# Nanobody replacements against ribonuclease P protein component

The target was the ribonuclease P protein component from a Legionellales bacterium.

Target sequence: MTASYLREGFRFYNRLQRPTEFAAVFASNNKSSDEVFLFLARKNGTDIARLGVTVPKRHITKAVDRNRAKRIIRESFRLQKKKLKGMDVVVLVKKEINKNKSKYADALNRHWEKVTE

Starting nanobody, numbered sequentially along the chain: DVQLVESGGGLVNPGGSLRLSCAASGRTLSTYPTGWFRQAPGKEREFVVAISRGGSTVDAVSLEGRFTISRDNAKNTVYLQINSLRPEDTAVYYCASDDDDDIVALMIGYGIDYWGQGTLVTVSS

A model of the two together, with the target as the first chain:
């Protein structure tokens, strides 16, 4: 695996996909939360960063809005991948997200910082 | 009105086994994911095991496979089989059901609409 895979791209191997992968993260005490987001994280024993995003239909009913929320979070993750090396992070979206992406940039960055301490 | 009623709790010896039941009314459990959670004294509620509407299951890694979920569609009931009981398994056990078919969201346990009142399991030390 080359260093270019660790840059700011988001690849399928940067995704948590199986429920068992999520279950491992949920066993961790490493959490950060506000009114919109819940972050859970654990060290994964590798040198890559992985992300899982869950946007429950009960929190955001329209698919287009759920997809927008996922894109906002994935974009923020891409920019932080070097800091997040060796971490599995799960993000749950608790409520509707405003179309204005910049409203959430600082909050997401605070959460990335908190779970890497 | 959706109601979930847990039963089967009690006092058990270490190394024993116990089967908990979650009977549902007002909803058909086979059409939604269902999970078991537990809350030990002074601790937060934690995920134990879940079953998807399709019958696939997932459990908490820390529980080492000692907890098994199953569903009886004819009785509209979900079961939790707990084996090799340990004193640290002492907790109130809760059944939960969610309108969302996302089992990962259920596992997190945030904002779940329907919870039972719980059944106490005490493992003597």

Every structure and effect on binding described here came from computation, with no experimental measurement behind it.

## V104I and Y110E

The first candidate combined V104I and Y110E in the binder's CDR3, and predicted binding was weaker. I104 kept valine's contacts with target F22, F26 and T54 and also reached P19. E110 kept the backbone hydrogen bond to target R58 and the packing on L92, but lost tyrosine's contacts with H59 and K94. Binder D101 also lost its salt bridge to target K57. These losses may have outweighed the added packing, and the starting design stayed.

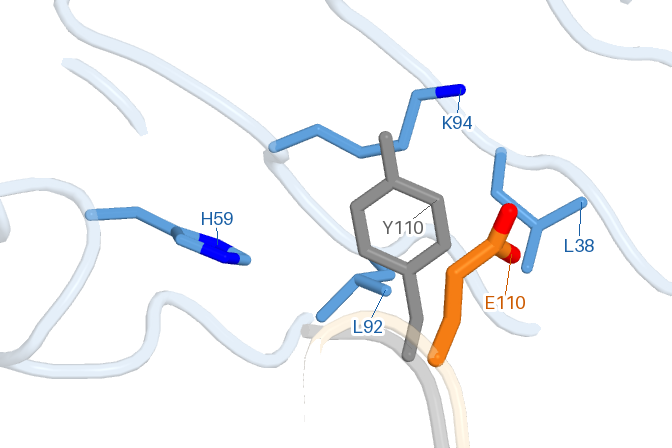
Y110E is shown with target L38, H59, L92 and K94, with the old side chain gray, the new one orange and target residues blue. The close-ups each come from a single predicted structure, whose polar contacts are dashed; the text follows the consensus of the predictions, so the two can differ.

## I103V and I112V

Shortening two CDR3 isoleucines, through I103V and I112V, left predicted binding about the same. V103 rested on target P19, which isoleucine had only grazed, while position 112 remained at the edge of target R58. Neither lost methyl group seemed important here, and the candidate was not kept.

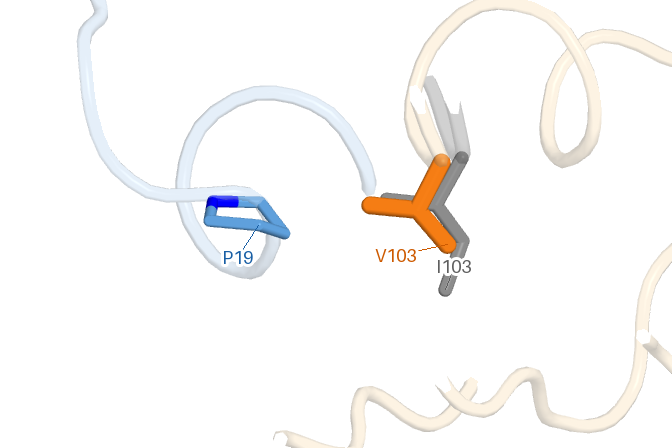
I103V is shown beside target P19.

## D59F, D102S and G111Y

D59F in CDR2, together with D102S and G111Y in CDR3, was predicted to impair binding. F59 hardly reached target A23, like the aspartate before it, and S102 lost the hydrogen bond to target T54. Y111 lay against target R58 and H59, but the backbone bonds from binder positions 110 and 111 to R58 disappeared. Glycine may have allowed a backbone shape that tyrosine disfavored. The starting design remained.

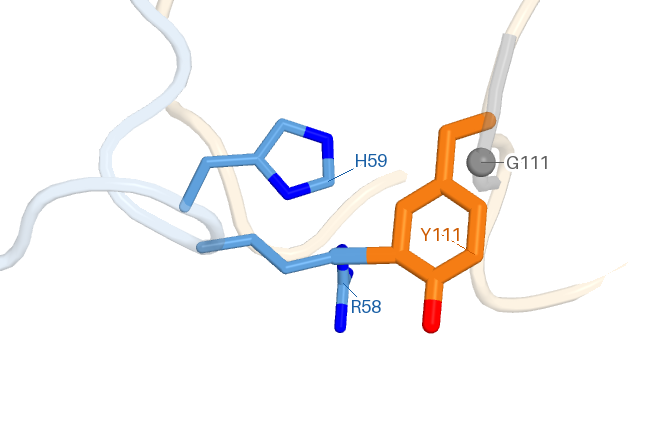
G111Y is shown with target R58 and H59.

## V104D and Y110W

Predicted binding was far weaker with V104D and Y110W, and the candidate was dropped. No reliable pose emerged, so its contacts were unknown. V104 had sat against target F22 and F26, where a charged aspartate would plausibly be costly to bury, though the bulkier tryptophan could also have contributed.

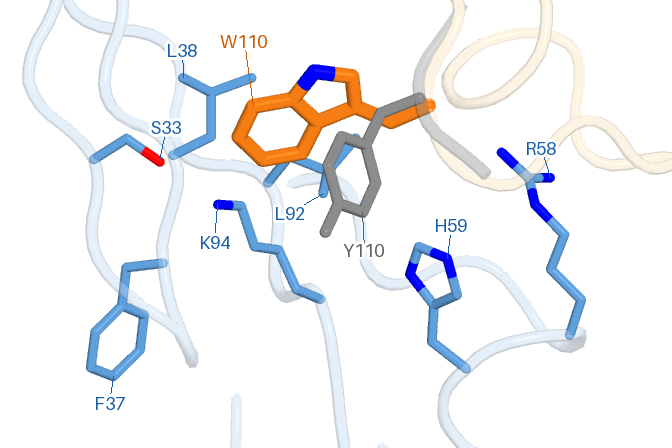
Y110W, laid onto the earlier design's pose, is shown with target S33, F37, L38, R58, H59, L92 and K94.

## V104I and I108S

Pairing V104I with I108S in CDR3 was predicted to improve binding greatly. I104 again added target P19 to its contacts with F22, F26 and T54. The smaller S108 still touched target F26 but gave up L92. Binder M107 gained packing on target F22, while binder D102 lost its bond to T54.

Since V104I had also appeared in a weaker candidate, its effect could not be read alone. One possibility is that serine made room for the loop to settle on the target's phenylalanines. This became the best design so far.

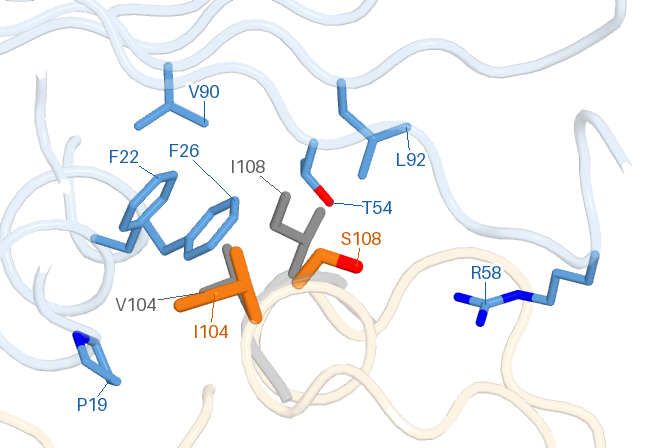
V104I and I108S are shown with target P19, F22, F26, T54, R58, V90 and L92.

## Y110W and G111D

The CDR3 replacements Y110W and G111D were expected to hurt. W110 reproduced tyrosine's contacts with target H59, L92 and K94, both positions kept their backbone bonds to R58, and D111 added a hydrogen bond to H59. Binder I103 lost its packing on target P19, but the contacts offered little else to explain the decline. The candidate was set aside.

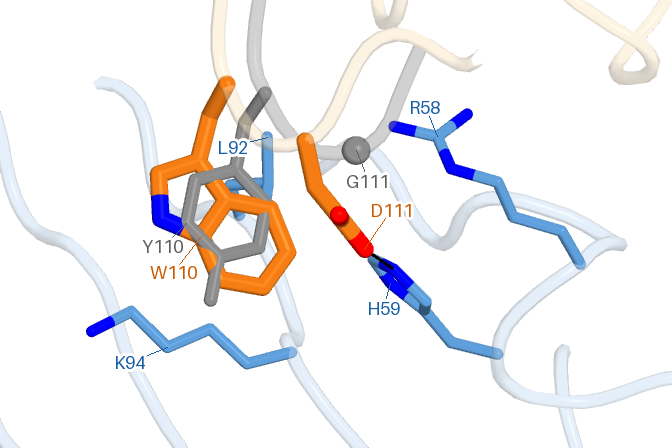
Y110W and G111D are shown with target R58, H59, L92 and K94.

## M107F and Y110E

With M107F and Y110E in CDR3, predicted binding was stronger. F107 covered the same target residues as methionine: P19, F22, A23 and F26. A rigid aromatic ring may have suited this nonpolar patch better than a flexible chain. E110 lost tyrosine's packing and kept only the backbone bond to target R58, while binder A105 gained a backbone bond to R58 and G111 lost one.

Y110E had earlier been part of a weaker candidate, which made F107 a tempting explanation, but the surrounding sequence had also changed. Both replacements were carried forward.

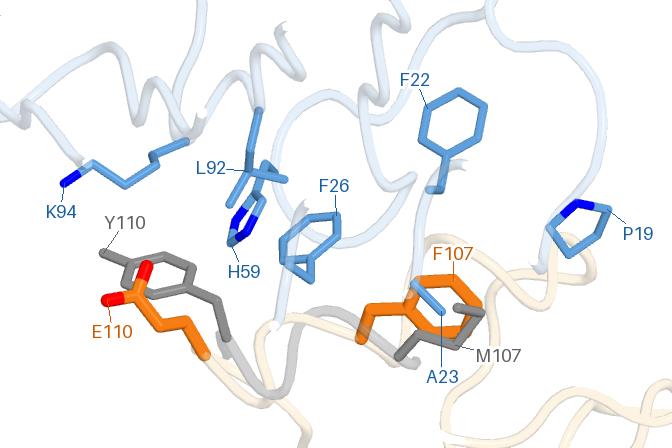
M107F and Y110E are shown with target P19, F22, A23, F26, H59, L92 and K94.

## I104V and S108I

I104V and S108I restored two starting CDR3 residues and were predicted to impair binding severely. I104 had packed on target P19, F22 and T54, with S108 just brushing F26, R58 and L92. The reverted candidate had no dependable pose and was discarded. This supported I104 and S108 as a pair, without separating their contributions.

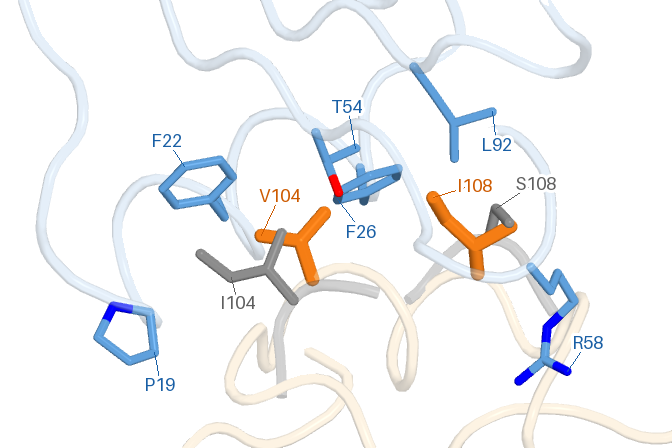
I104V and S108I are shown with target P19, F22, F26, T54, R58 and L92.

## L106M and I112Y

Predicted binding fell sharply after L106M and I112Y in CDR3. The candidate could not be placed with confidence and was not kept. L106 had made no steady target contact and I112 had only skimmed target R58, so the old contacts did not explain the loss. A change in the loop's own shape was one possibility.

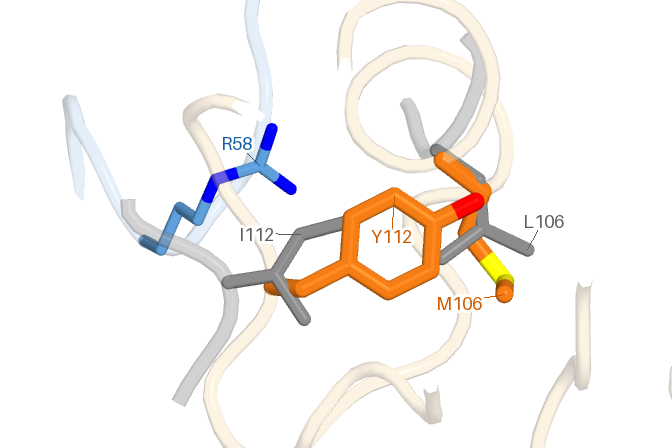
I112Y and L106M, laid onto the earlier design's pose, are shown with target R58.

## I103L and A105V

The CDR3 pair I103L and A105V was expected to hurt badly, and gave no trustworthy pose. I103 had rested on target P19, while A105 had packed on target P56 and bonded through its backbone to R58. Valine may have crowded that close approach, or leucine's different branching may have disturbed the loop. Neither was retained.

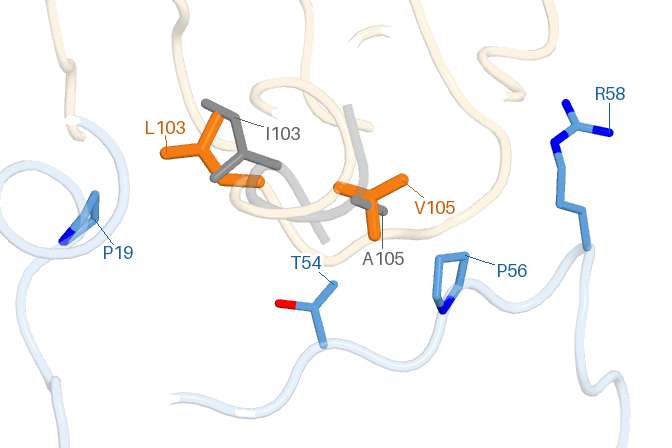
A105V and I103L are shown with target P19, T54, P56 and R58.

## D98S, G109E and I112Y

Together, D98S, G109E and I112Y in CDR3 were predicted to improve binding. S98 gave up aspartate's salt bridge to target R58, and E109, like glycine, made no steady target contact. Y112 formed a backbone hydrogen bond to R58. Binder D102 regained its bond to target T54 and binder I103 reached F22, although I104 and A105 each lost some packing.

The D98 salt bridge was thus dispensable in this combination. Tyrosine could also be accommodated at 112, which cast suspicion on L106M in the earlier pairing. All three replacements entered the best design so far.

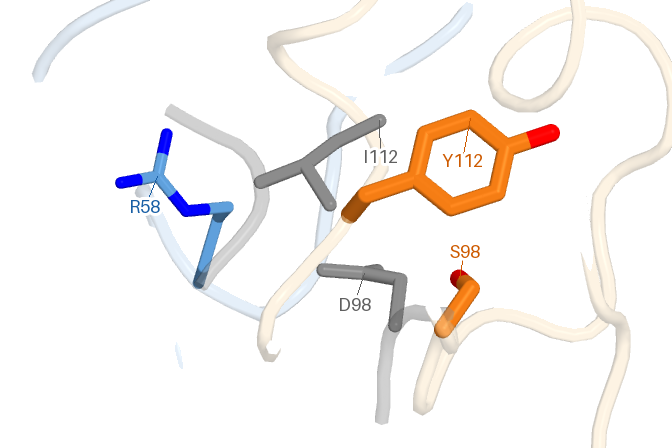
I112Y and D98S are shown with target R58.

## D100Y, F107M and D113Y

Combining D100Y, F107M and D113Y in CDR3 made predicted binding much weaker. D100 had packed on target P56 and K57 and hydrogen-bonded to the K57 backbone. Y100 instead touched V55 and P56 and bonded to the backbone of V93. M107 kept phenylalanine's contacts, and Y113 packed on target R58 and H59, but binder E110 lost a salt bridge it had by then formed with R58.

Exchanging acids for rings beside this basic target loop may have cost more than the new packing returned. The candidate was rejected.

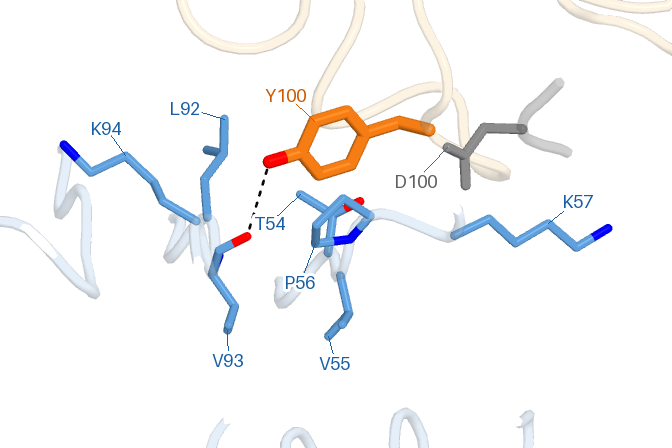
D100Y is shown with target T54, V55, P56, K57, L92, V93 and K94.

## V58T and Y112K

V58T in CDR2 and Y112K in CDR3 were expected to hurt considerably. Binder T58 kept valine's contact with target P19 and added T20. K112 lost the backbone bond to target R58 and brought a positive charge toward that arginine, a plausible source of repulsion. The contacts of binder D102 with target T54 and binder I103 with F22 also vanished. The best design so far was unchanged.

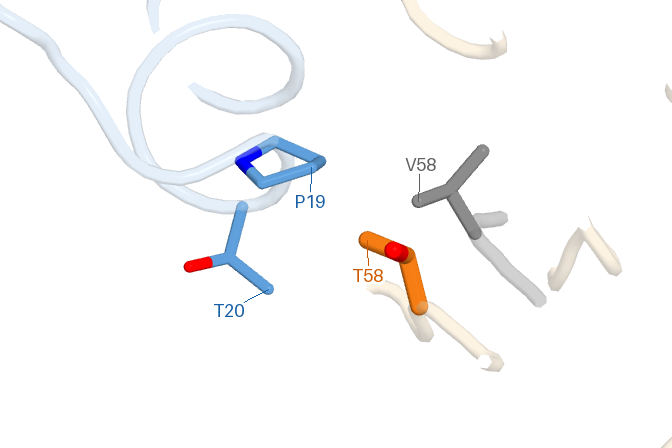
V58T is shown with target P19 and T20.

## S56R and D113V

S56R in CDR2 and D113V in CDR3 were expected to help. Binder R56 packed on target P19, where serine had made no steady contact, perhaps using the nonpolar stretch of its long side chain. V113, like aspartate, only grazed target R58. Binder D99 gained packing on target K57, although binder R53 came close to that same positive charge. Both replacements were kept.

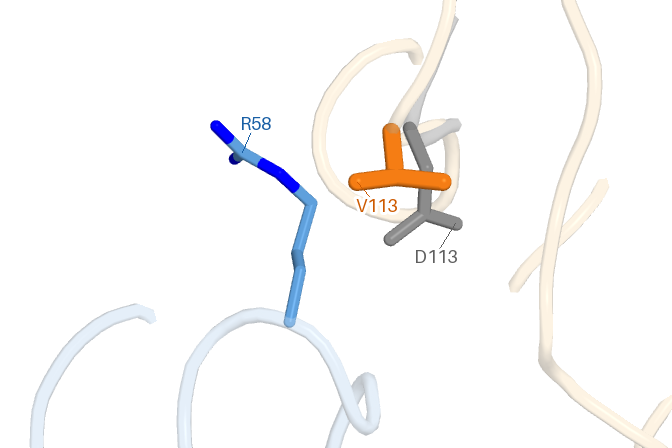
D113V is shown beside target R58.

## S108F and E110W

With S108F and E110W in CDR3, predicted binding was far weaker and the pose was uncertain. E110 had formed a salt bridge with target R58, hydrogen-bonded to H59 and packed on L92 and K94. Tryptophan could not supply that charge, and phenylalanine may have crowded the space beside target F26 and L92. The candidate was not adopted.

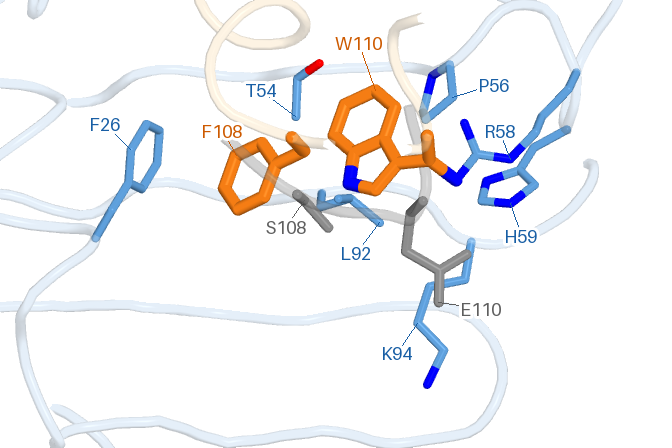
E110W and S108F are shown with target F26, T54, P56, R58, H59, L92 and K94.

## The resulting design

The overall best design carried S56R, D98S, V104I, M107F, I108S, G109E, Y110E, I112Y and D113V. Its modelled interface was confident, and its predicted binding was far stronger than the starting nanobody's.

Final sequence: DVQLVESGGGLVNPGGSLRLSCAASGRTLSTYPTGWFRQAPGKEREFVVAISRGGRTVDAVSLEGRFTISRDNAKNTVYLQINSLRPEDTAVYYCASSDDDDIIALFSEEGYVYWGQGTLVTVSS

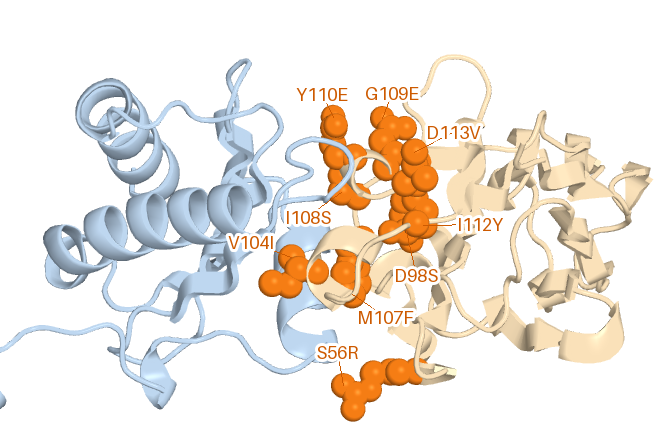
The whole final complex is shown with the target pale blue, the binder pale orange and side chains that differ from the start as orange spheres.

## What the predictions favor against this target

The predictions favored nonpolar cover for the target's helical patch of P19, F22, A23 and F26. Binder I103, I104 and F107 covered the phenylalanines, R56 and V58 met P19, and framework V61 met A23. A small serine at 108 worked well alongside I104.

Against the target's basic loop, they favored acids and backbone hydrogen bonds. Binder D99, D100 and D101 engaged target K57, E110 engaged R58 and H59, and the Y112 backbone bonded to R58. Binder D102 and the A105 backbone bonded to T54 on the neighboring strand. Not every acid was needed, since those at 98 and 113 were replaced in improved candidates.

The changes to approach cautiously were a charge at 104, added bulk at 100, 105 or 111, a large hydrophobic residue at 108, tryptophan at 110, lysine at 112 and methionine at 106. Each appeared in candidates with weaker predicted binding, but always with other replacements, so these are warnings drawn from combinations.